# Reading a tryptophan-centered site: worked rounds on a 74-residue minibinder

The target's W43 is the landmark of this site: a broad aromatic side chain on a loop, flanked by G42 and H41. Nearby runs a target helix rich in positive charge (R20, K24, R26), with V27, E28 and Q31 further along. The target is a cytoplasmic protein, and the sequence may be only one domain of it. The verdicts below come from computed interface scores and the structures are models too; no affinity has been measured.

Target sequence: MQTFLPYPDFAATARVLDRRRLGKQRVEALQVLRALTVPGHGWRRHPAVRMWAGYEEALTRYGLTMCEYWTAQGRADTCAGKLVADLAGALGITTVRDQDALAAAHELPPWFGDEAFHRSHRSALVRKDPEHYRPVFPDVPDDLPYVWPSSDRPQLTDPDRSPEDIEPPVRRQSVRRRA

Starting binder sequence: PKEAILTIMRLILSDEDHADYYLDILLELVEPLPGEYRRLARRIKENYQRRDDPEYYEAFLFELNELYRGIEAQ

The predicted pose of the binder on its target:
Amino acid sequence: MQTFLPYPDFAATARVLDRRRLGKQRVEALQVLRALTVPGHGWRRHPAVRMWAGYEEALTRYGLTMCEYWTAQGRADTCAGKLVADLAGALGITTVRDQDALAAAHELPPWFGDEAFHRSHRSALVRKDPEHYRPVFPDVPDDLPYVWPSSDRPQLTDPDRSPEDIEPPVRRQSVRRRA
Amino acid sequence: PKEAILTIMRLILSDEDHADYYLDILLELVEPLPGEYRRLARRIKENYQRRDDPEYYEAFLFELNELYRGIEAQ
Repeated sequence: MQTFLPYPDFAATARVLDRRRLGKQRVEALQVLRALTVPGHGWRRHPAVRMWAGYEEALTRYGLTMCEYWTAQGRADTCAGKLVADLAGALGITTVRDQDALAAAHELPPWFGDEAFHRSHRSALVRKDPEHYRPVFPDVPDDLPYVWPSSDRPQLTDPDRSPEDIEPPVRRQSVRRRA
Repeated sequence: PKEAILTIMRLILSDEDHADYYLDILLELVEPLPGEYRRLARRIKENYQRRDDPEYYEAFLFELNELYRGIEAQ
């Protein structure tokens, strides 16, 4: 499970994804949103979920962008309506801002634009379908491990990360006891 | 083996290249459970085998989460 971002641009990403990845990214984005918003969700601790913690609107815009490009290819989509409904039901957000508006509002995740992160995703895509992705990403090796970044915001569906358990930056390693 | 079932189900999503192998192990691990768990696990594998169709992939992910939550609540 992954939200592929070979580029720090949702539309640019959607344009280069092969049909199989584009179709699956709609479904996986919906599962990540549900893991962030539904208490006790099975994937709440998956690193692809944890990196979007507190950025549910940005994740929803990612998913909607994948849905838009999917339907533009003449394919049916049921994920866009579910994404909008789930975001509104969980967070009260009824108008999902585009990527430029989210950037201006500081509502994109802190790892957005990290070259090591985006390069690891380009590498993974070349590994999955070299015929499609080698021409698009000619200078990336096919064997880089995923970079799994951290969010700087709490995740309400992670029982180890309740708002009351998350302290300001001063709580760093000074409390690195077991527990 | 609640923890073994939950661990295998997490591996299905985190180690996708071996998902068929983990799904076979899942079927073995749920064998002593009530029939509803066995039937759900078989349907999960069938939907995964058809995952090139995004609707089957969506059903696979939904049902995998339903099984996970059901086992975790045991």

The starting binder is the first parent sequence. Each round changes the current parent, and a set of replacements is carried forward only if the calculation favors it over that parent.

## Round 1: L to N at position 64, N to K at 65, E to R at 72

Q: All three residues sit on the binder's helix 4. L64 packs on the target's W43, N65 hydrogen-bonds to H41 and the backbone of G42, and E72 forms a salt bridge with R44. What happens when all three change?

A: The variant strongly underperforms the parent sequence in silico, so the parent stays. The modelled binder shifts, and none of the three new side chains keeps a steady target contact. A likely reason is charge: R72 would meet the target's R44 with like charge, where E72 paired with it.

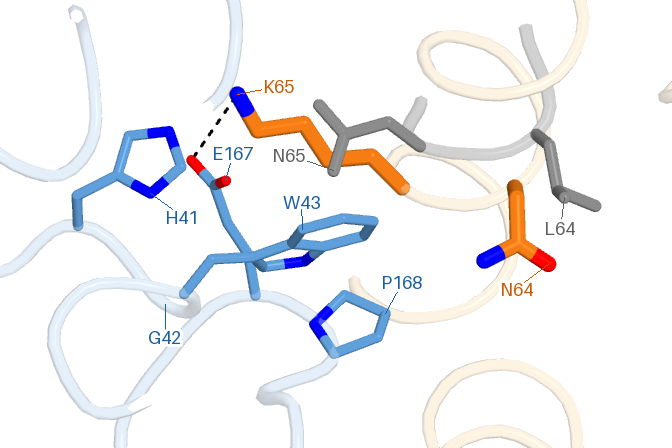
Close-up of L to N at position 64 and N to K at 65, with the old side chains gray, the new ones orange and the target's residues, including H41, G42 and W43, blue. Dashes in these pictures mark polar contacts in a single prediction; the discussion ignores those that don't recur across predictions.

## Round 2: N to D at position 65, R to K at 69

Q: The binder's N65 bonds to the target's H41 and the backbone of G42, and packs on H41 and W43. R69, one turn along, lightly brushes the loop from V38 to G42. Can close relatives stand in?

A: The calculation disfavors the pair. D65 keeps both hydrogen bonds but no longer packs on the target's W43, and K69 grazes only G40 and G42. The binder's L13 also loses M1. Thinner contact with the loop may be the cause, though the two replacements can't be separated.

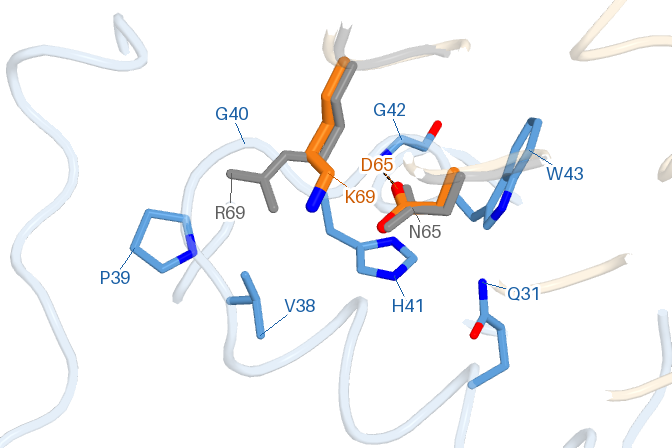
Close-up of N to D at position 65 and R to K at 69, with the target's V38, G40, H41, G42 and W43.

## Round 3: E to D at position 16, R to Q at 51, L to I at 64

Q: The binder's E16 forms a salt bridge with the target's K128, R51 lies near the like-charged R20 and K24, and L64 packs on W43. Do three mild replacements matter?

A: The model sees practically no change, and the parent sequence stands. D16 keeps its salt bridge, I64 still packs on the target's W43, and Q51 hydrogen-bonds to R20 and K24. Elsewhere N65 loses its bond to H41. The replacements at 16 and 64 preserve charge and apolar character, which probably explains the tie.

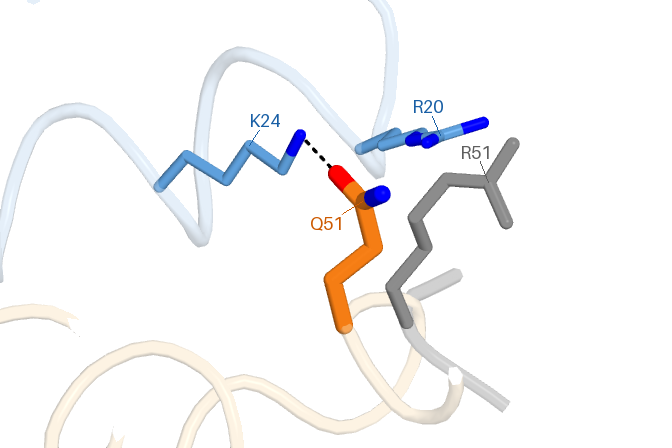
Close-up of R to Q at position 51, with the target's R20 and K24.

## Round 4: E to D at position 58, E to Q at 72

Q: Two acids on the binder's helix 4 each hold a salt bridge, E58 with the target's K82 and E72 with R44. E58 also packs on V27. One is shortened, the other loses its charge. What follows?

A: A large predicted loss. D58 retains both of its contacts, while Q72 merely skims the target's G40 and R44. The missing charge at 72 is a plausible culprit, but D58 came along with it, and N65 also loses its bond to H41.

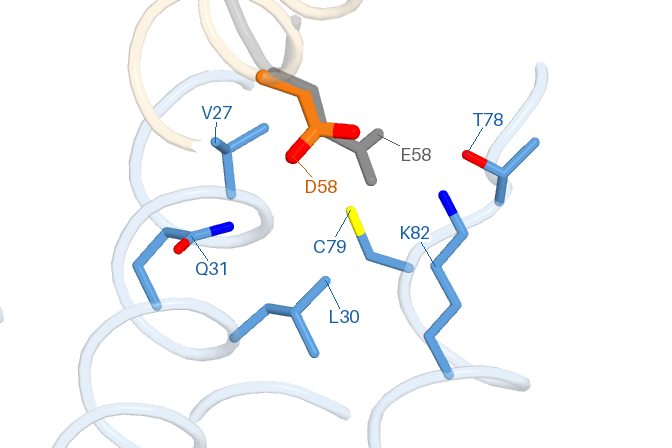
Close-up of E to D at position 58, with the target's V27, C79 and K82.

## Round 5: R to V at position 10, D to Q at 52

Q: The binder's R10, on helix 1, only grazes the target's W43. D52, in a loop, forms a salt bridge with R20. Is either charge needed?

A: By the model, the variant is about as likely to bind as the parent sequence, which is retained. V10 has no steady contact, and Q52 packs on the target's R20 without the salt bridge. The binder's S14 gains a hydrogen bond to H46, which may offset the lost charge pair.

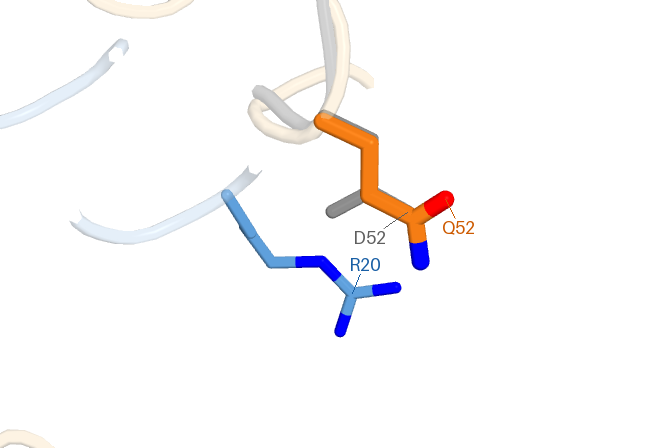
Close-up of D to Q at position 52, with the target's R20.

## Round 6: R to N at position 51, P to K at 54

Q: The binder's R51 sits close to the target's R20 and K24, like charge near like. P54, at the start of helix 4, packs on W70. What do N and K do here?

A: This variant is far less likely to bind, by the model. N51 hydrogen-bonds to the target's K24 and K54 to T78, yet these new bonds don't rescue it. K54 probably suffers from bringing positive charge to an already positive surface.

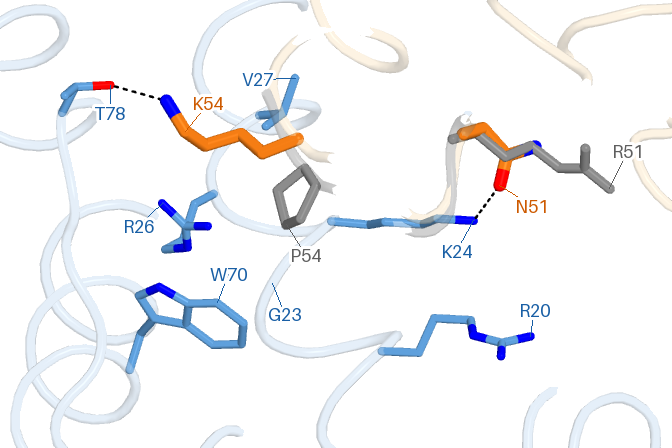
Close-up of R to N at position 51 and P to K at 54, with the target's R20, K24, R26, W70 and T78.

## Round 7: L to W at position 13, D to Y at 52

Q: On the binder's helix 1, L13 makes a backbone-to-backbone hydrogen bond with the target's M1 and packs on M1 and W43. D52 pairs with R20. Do larger aromatics help?

A: They underperform in silico. W13 keeps every old contact and adds the target's H46, and Y52 both bonds to and packs on R20. The contacts therefore don't account for the loss; replacing the acid at 52 with a neutral ring, near so much positive charge, may contribute.

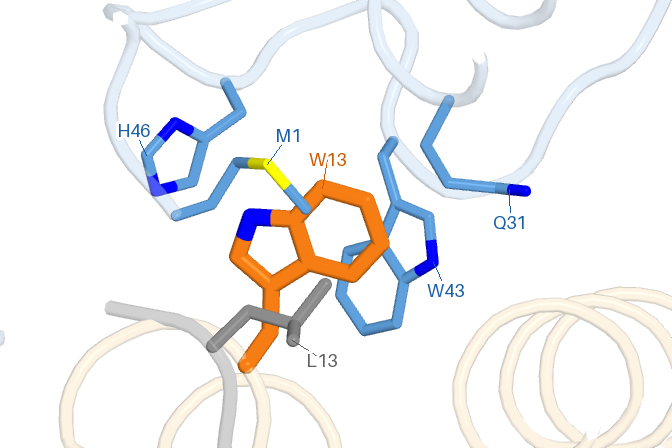
Close-up of L to W at position 13, with the target's M1, W43 and H46.

## Round 8: L to M at position 61, Y to H at 68

Q: Both residues lie on the binder's helix 4. L61 packs on the target's Q31, and Y68 packs on G42 and W43. How do M and H compare?

A: The calculation disfavors them. M61 reaches the target's V27 as well as Q31, and H68 still packs on G42 and W43, so the direct contacts explain little. H is smaller than Y, which may weaken its cover of W43.

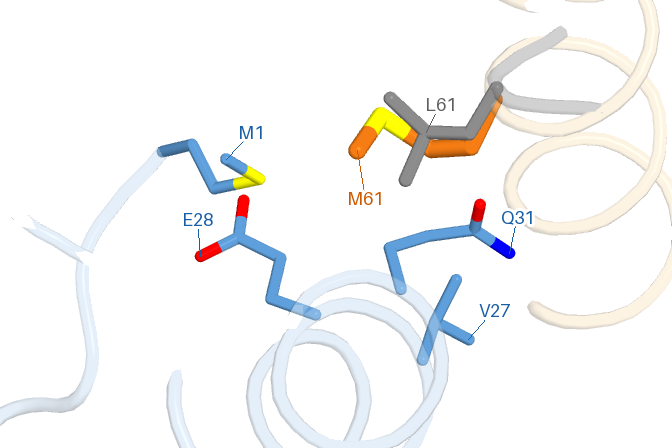
Close-up of L to M at position 61, with the target's V27, E28 and Q31.

## Round 9: Y to W at position 57, L to Q at 61, Y to I at 68

Q: The binder's Y57 packs on the target's K24, V27 and E28 and hydrogen-bonds to E28. L61 packs on Q31, and Y68 on G42 and W43. Can all three change together?

A: A large predicted loss: the model finds no placement it trusts, so no new contacts can be read. One candidate reason is Q61, a polar side chain where an apolar one had packed, but nothing isolates it.

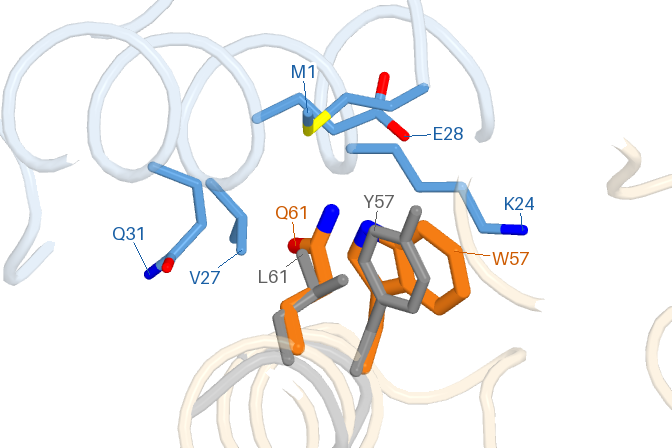
Close-up of Y to W at position 57 and L to Q at 61, the variant laid onto the earlier design's pose, with the target's K24, V27, E28 and Q31.

## Round 10: L to K at position 64, N to S at 65

Q: The binder's L64 packs on the target's W43, while N65 holds H41 and the backbone of G42. What if one becomes charged and the other shrinks?

A: The pair falls far behind the parent sequence in the calculation, again without a reliable placement. K64 would set a charged group against the target's W43 where an apolar one had packed, a probable handicap.

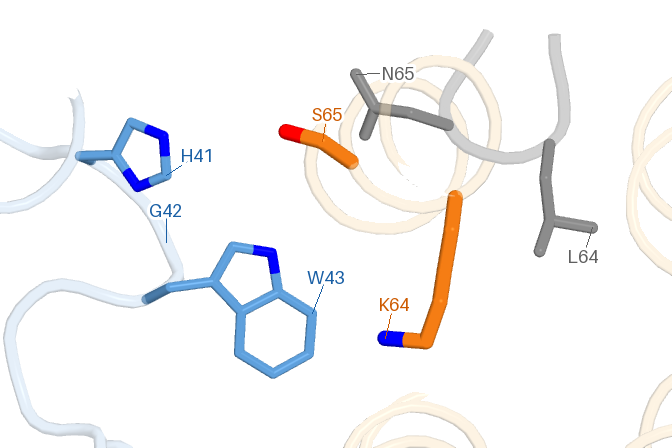
Close-up of L to K at position 64 and N to S at 65, with the target's H41, G42 and W43.

## Round 11: D to L at position 52, Y to D at 57

Q: The binder's D52 pairs with the target's R20, and Y57 covers K24, V27 and E28. Here the acid goes from one position and appears at the other. Is that an even trade?

A: No: it is strongly disfavored by the calculation. L52 packs on the target's R20, and D57 gains a salt bridge with K24 but loses the packing on V27 and E28. D is probably too small to replace the ring of Y.

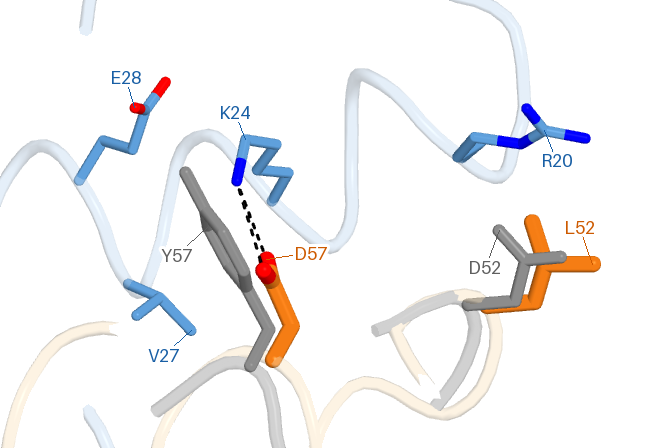
Close-up of D to L at position 52 and Y to D at 57, with the target's R20, K24, V27 and E28.

## Round 12: Y to N at position 57, R to K at 69

Q: N can hydrogen-bond, as the binder's Y57 does with the target's E28, but it has no ring to pack on K24 and V27. R69 touches the glycine-rich loop lightly. Is the hydrogen bond enough?

A: Apparently not, as the variant is much less likely to bind, by the model. N57 keeps the bond to the target's E28 but loses the packing, K69 touches less of the loop, and the binder shifts. The absent ring is the likelier cause.

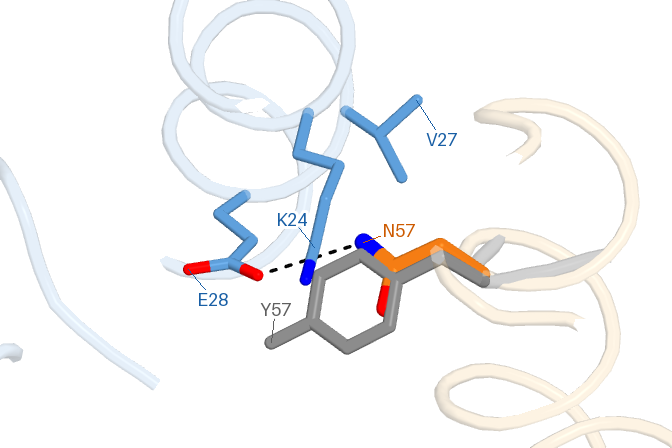
Close-up of Y to N at position 57, the old binder laid onto the new pose, with the target's K24, V27 and E28.

## Round 13: L to Y at position 13, R to S at 69

Q: The binder's L13 packs on the target's M1 and W43, and R69 brushes the loop from V38 to G42. What do a ring at 13 and a short side chain at 69 bring?

A: A steep predicted loss. Y13 preserves the backbone bond to the target's M1 and the packing on M1 and W43, while S69 only skims G40 and G42. S has neither the length nor the charge of R, which may matter, but these contacts hardly explain so large a drop.

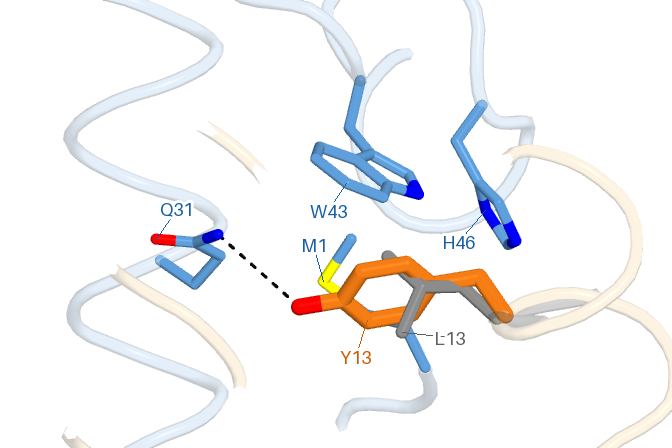
Close-up of L to Y at position 13, with the target's M1, W43 and H46.

## Round 14: D to W at position 52, Y to D at 57, E to V at 58

Q: The binder's D52 and E58 form salt bridges with the target's R20 and K82, and Y57 packs between them on K24, V27 and E28. Can this stretch be rebuilt at once?

A: The rebuilt variant greatly underperforms in silico, with no dependable placement to inspect. Losing the acids that faced the target's R20 and K82 is a reasonable suspect, though the three replacements can't be told apart.

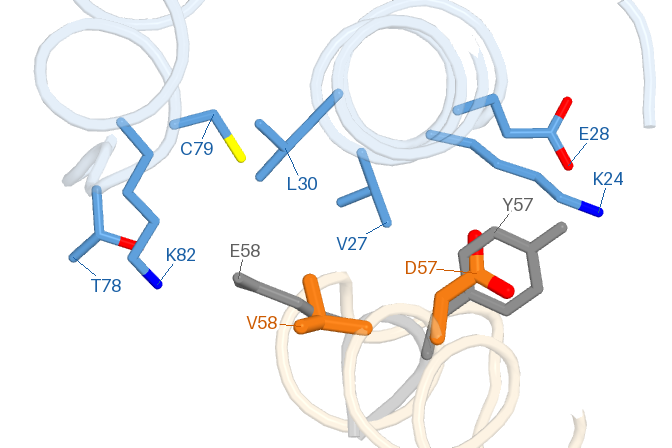
Close-up of Y to D at position 57 and E to V at 58, with the target's K24, V27, E28 and K82.

## Round 15: N to Q at position 65, Y to T at 68

Q: The binder's N65 bonds to the target's H41 and the backbone of G42, and Y68 packs on G42 and W43. Do a longer amide and a small hydroxyl side chain serve as well?

A: Far from it, by the model's reckoning. Q65 keeps the bond to the target's G42 backbone but loses the one to H41, T68 no longer reaches W43, and the binder shifts. T has no aromatic ring to lay against W43, a likely part of the loss.

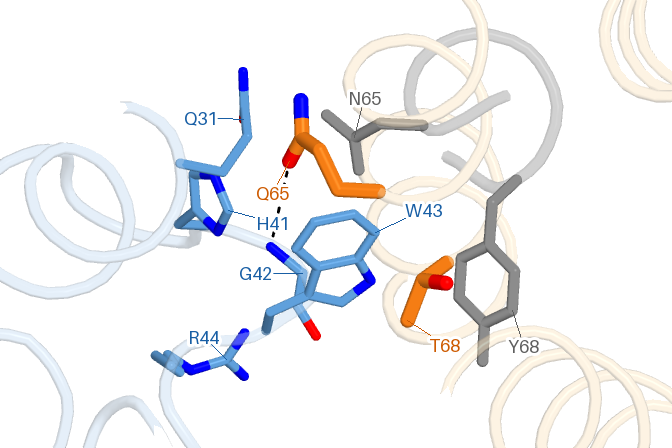
Close-up of N to Q at position 65 and Y to T at 68, with the target's H41, G42 and W43.

## Round 16: P to S at position 54, Q to M at 74

Q: The binder's P54 packs on the target's W70, and Q74, near the end of the chain, touches nothing steadily. What do S and M change?

A: The variant outperforms its parent in silico, and both replacements carry forward. S54 hydrogen-bonds to the target's R26 in place of the W70 packing; M74 still has no steady contact. The new polar contact may explain the gain, but M74 was not tested apart from it.

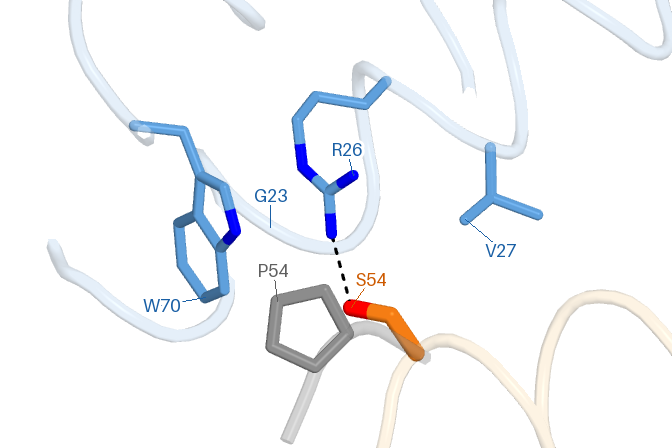
Close-up of P to S at position 54, with the target's R26 and W70.

## Round 17: T to S at position 7, L to I at 13, L to F at 61

Q: In the new parent sequence, the binder's T7 touches nothing steadily, L13 bonds to the target's M1 backbone and packs on W43, and L61 packs on Q31. Where might these three lead?

A: To a further predicted gain, so all three are kept. F61 packs on the target's V27 and E28 as well as Q31, I13 packs on M1 and W43, and S7 remains without contact. The larger apolar surface of F61 probably helps, even though N65 loses its bond to H41 and R69 its bond to the backbone of G40.

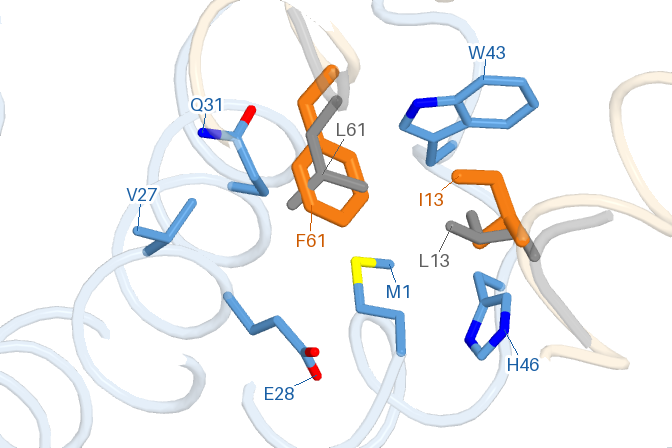
Close-up of L to I at position 13 and L to F at 61, with the target's M1, V27, E28, Q31 and W43.

## The final sequence

This last variant is the overall best, and the model rates it far more likely to bind than the starting sequence. It carries S7, I13, S54, F61 and M74.

Final binder sequence: PKEAILSIMRLIISDEDHADYYLDILLELVEPLPGEYRRLARRIKENYQRRDDSEYYEAFFFELNELYRGIEAM

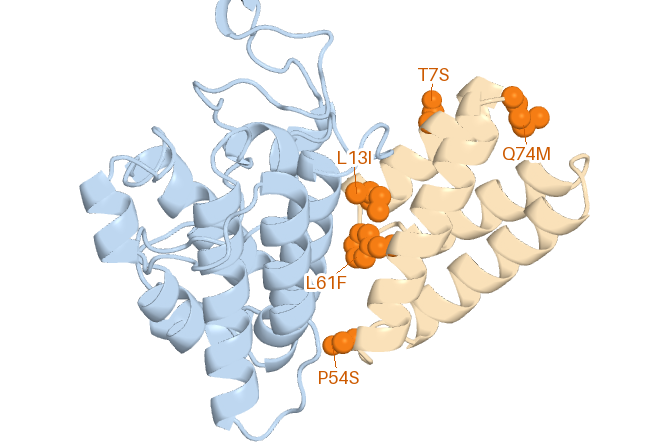
The whole final complex, with the target pale blue, the binder pale orange and the side chains that differ from the start shown as orange spheres.

## What this target wants from a binder

Around the target's W43, the predictions favor an apolar side chain at binder position 64, where L and I score alike and the sets with N or K fall far behind. They favor Y at 68 and N at 65; every set that changes either one loses, except that neither was ever tested alone. At 13, I belongs to a winning set, while W and Y appear only in losing ones.

Along the target's helix, Y at 57 looks central: W, D and N all come with large predicted losses. Position 61 seems to want apolar bulk, with F in a winning set and M and Q in losing ones. S at 54 is favored alongside M74, whereas K there is not.

The target's positive charges call for acids: E at 58 facing K82, E at 72 facing R44, and E or D at 16 facing K128. D52 is less strict, since Q is tolerated, but L, Y and W occur only in losing sets. What the predictions advise against is added positive charge at 54, 64, 65 or 72, and small or polar stand-ins for the side chains that pack on W43 and V27. Most of these lessons come from combined replacements, so they are best treated as leads for single-change tests.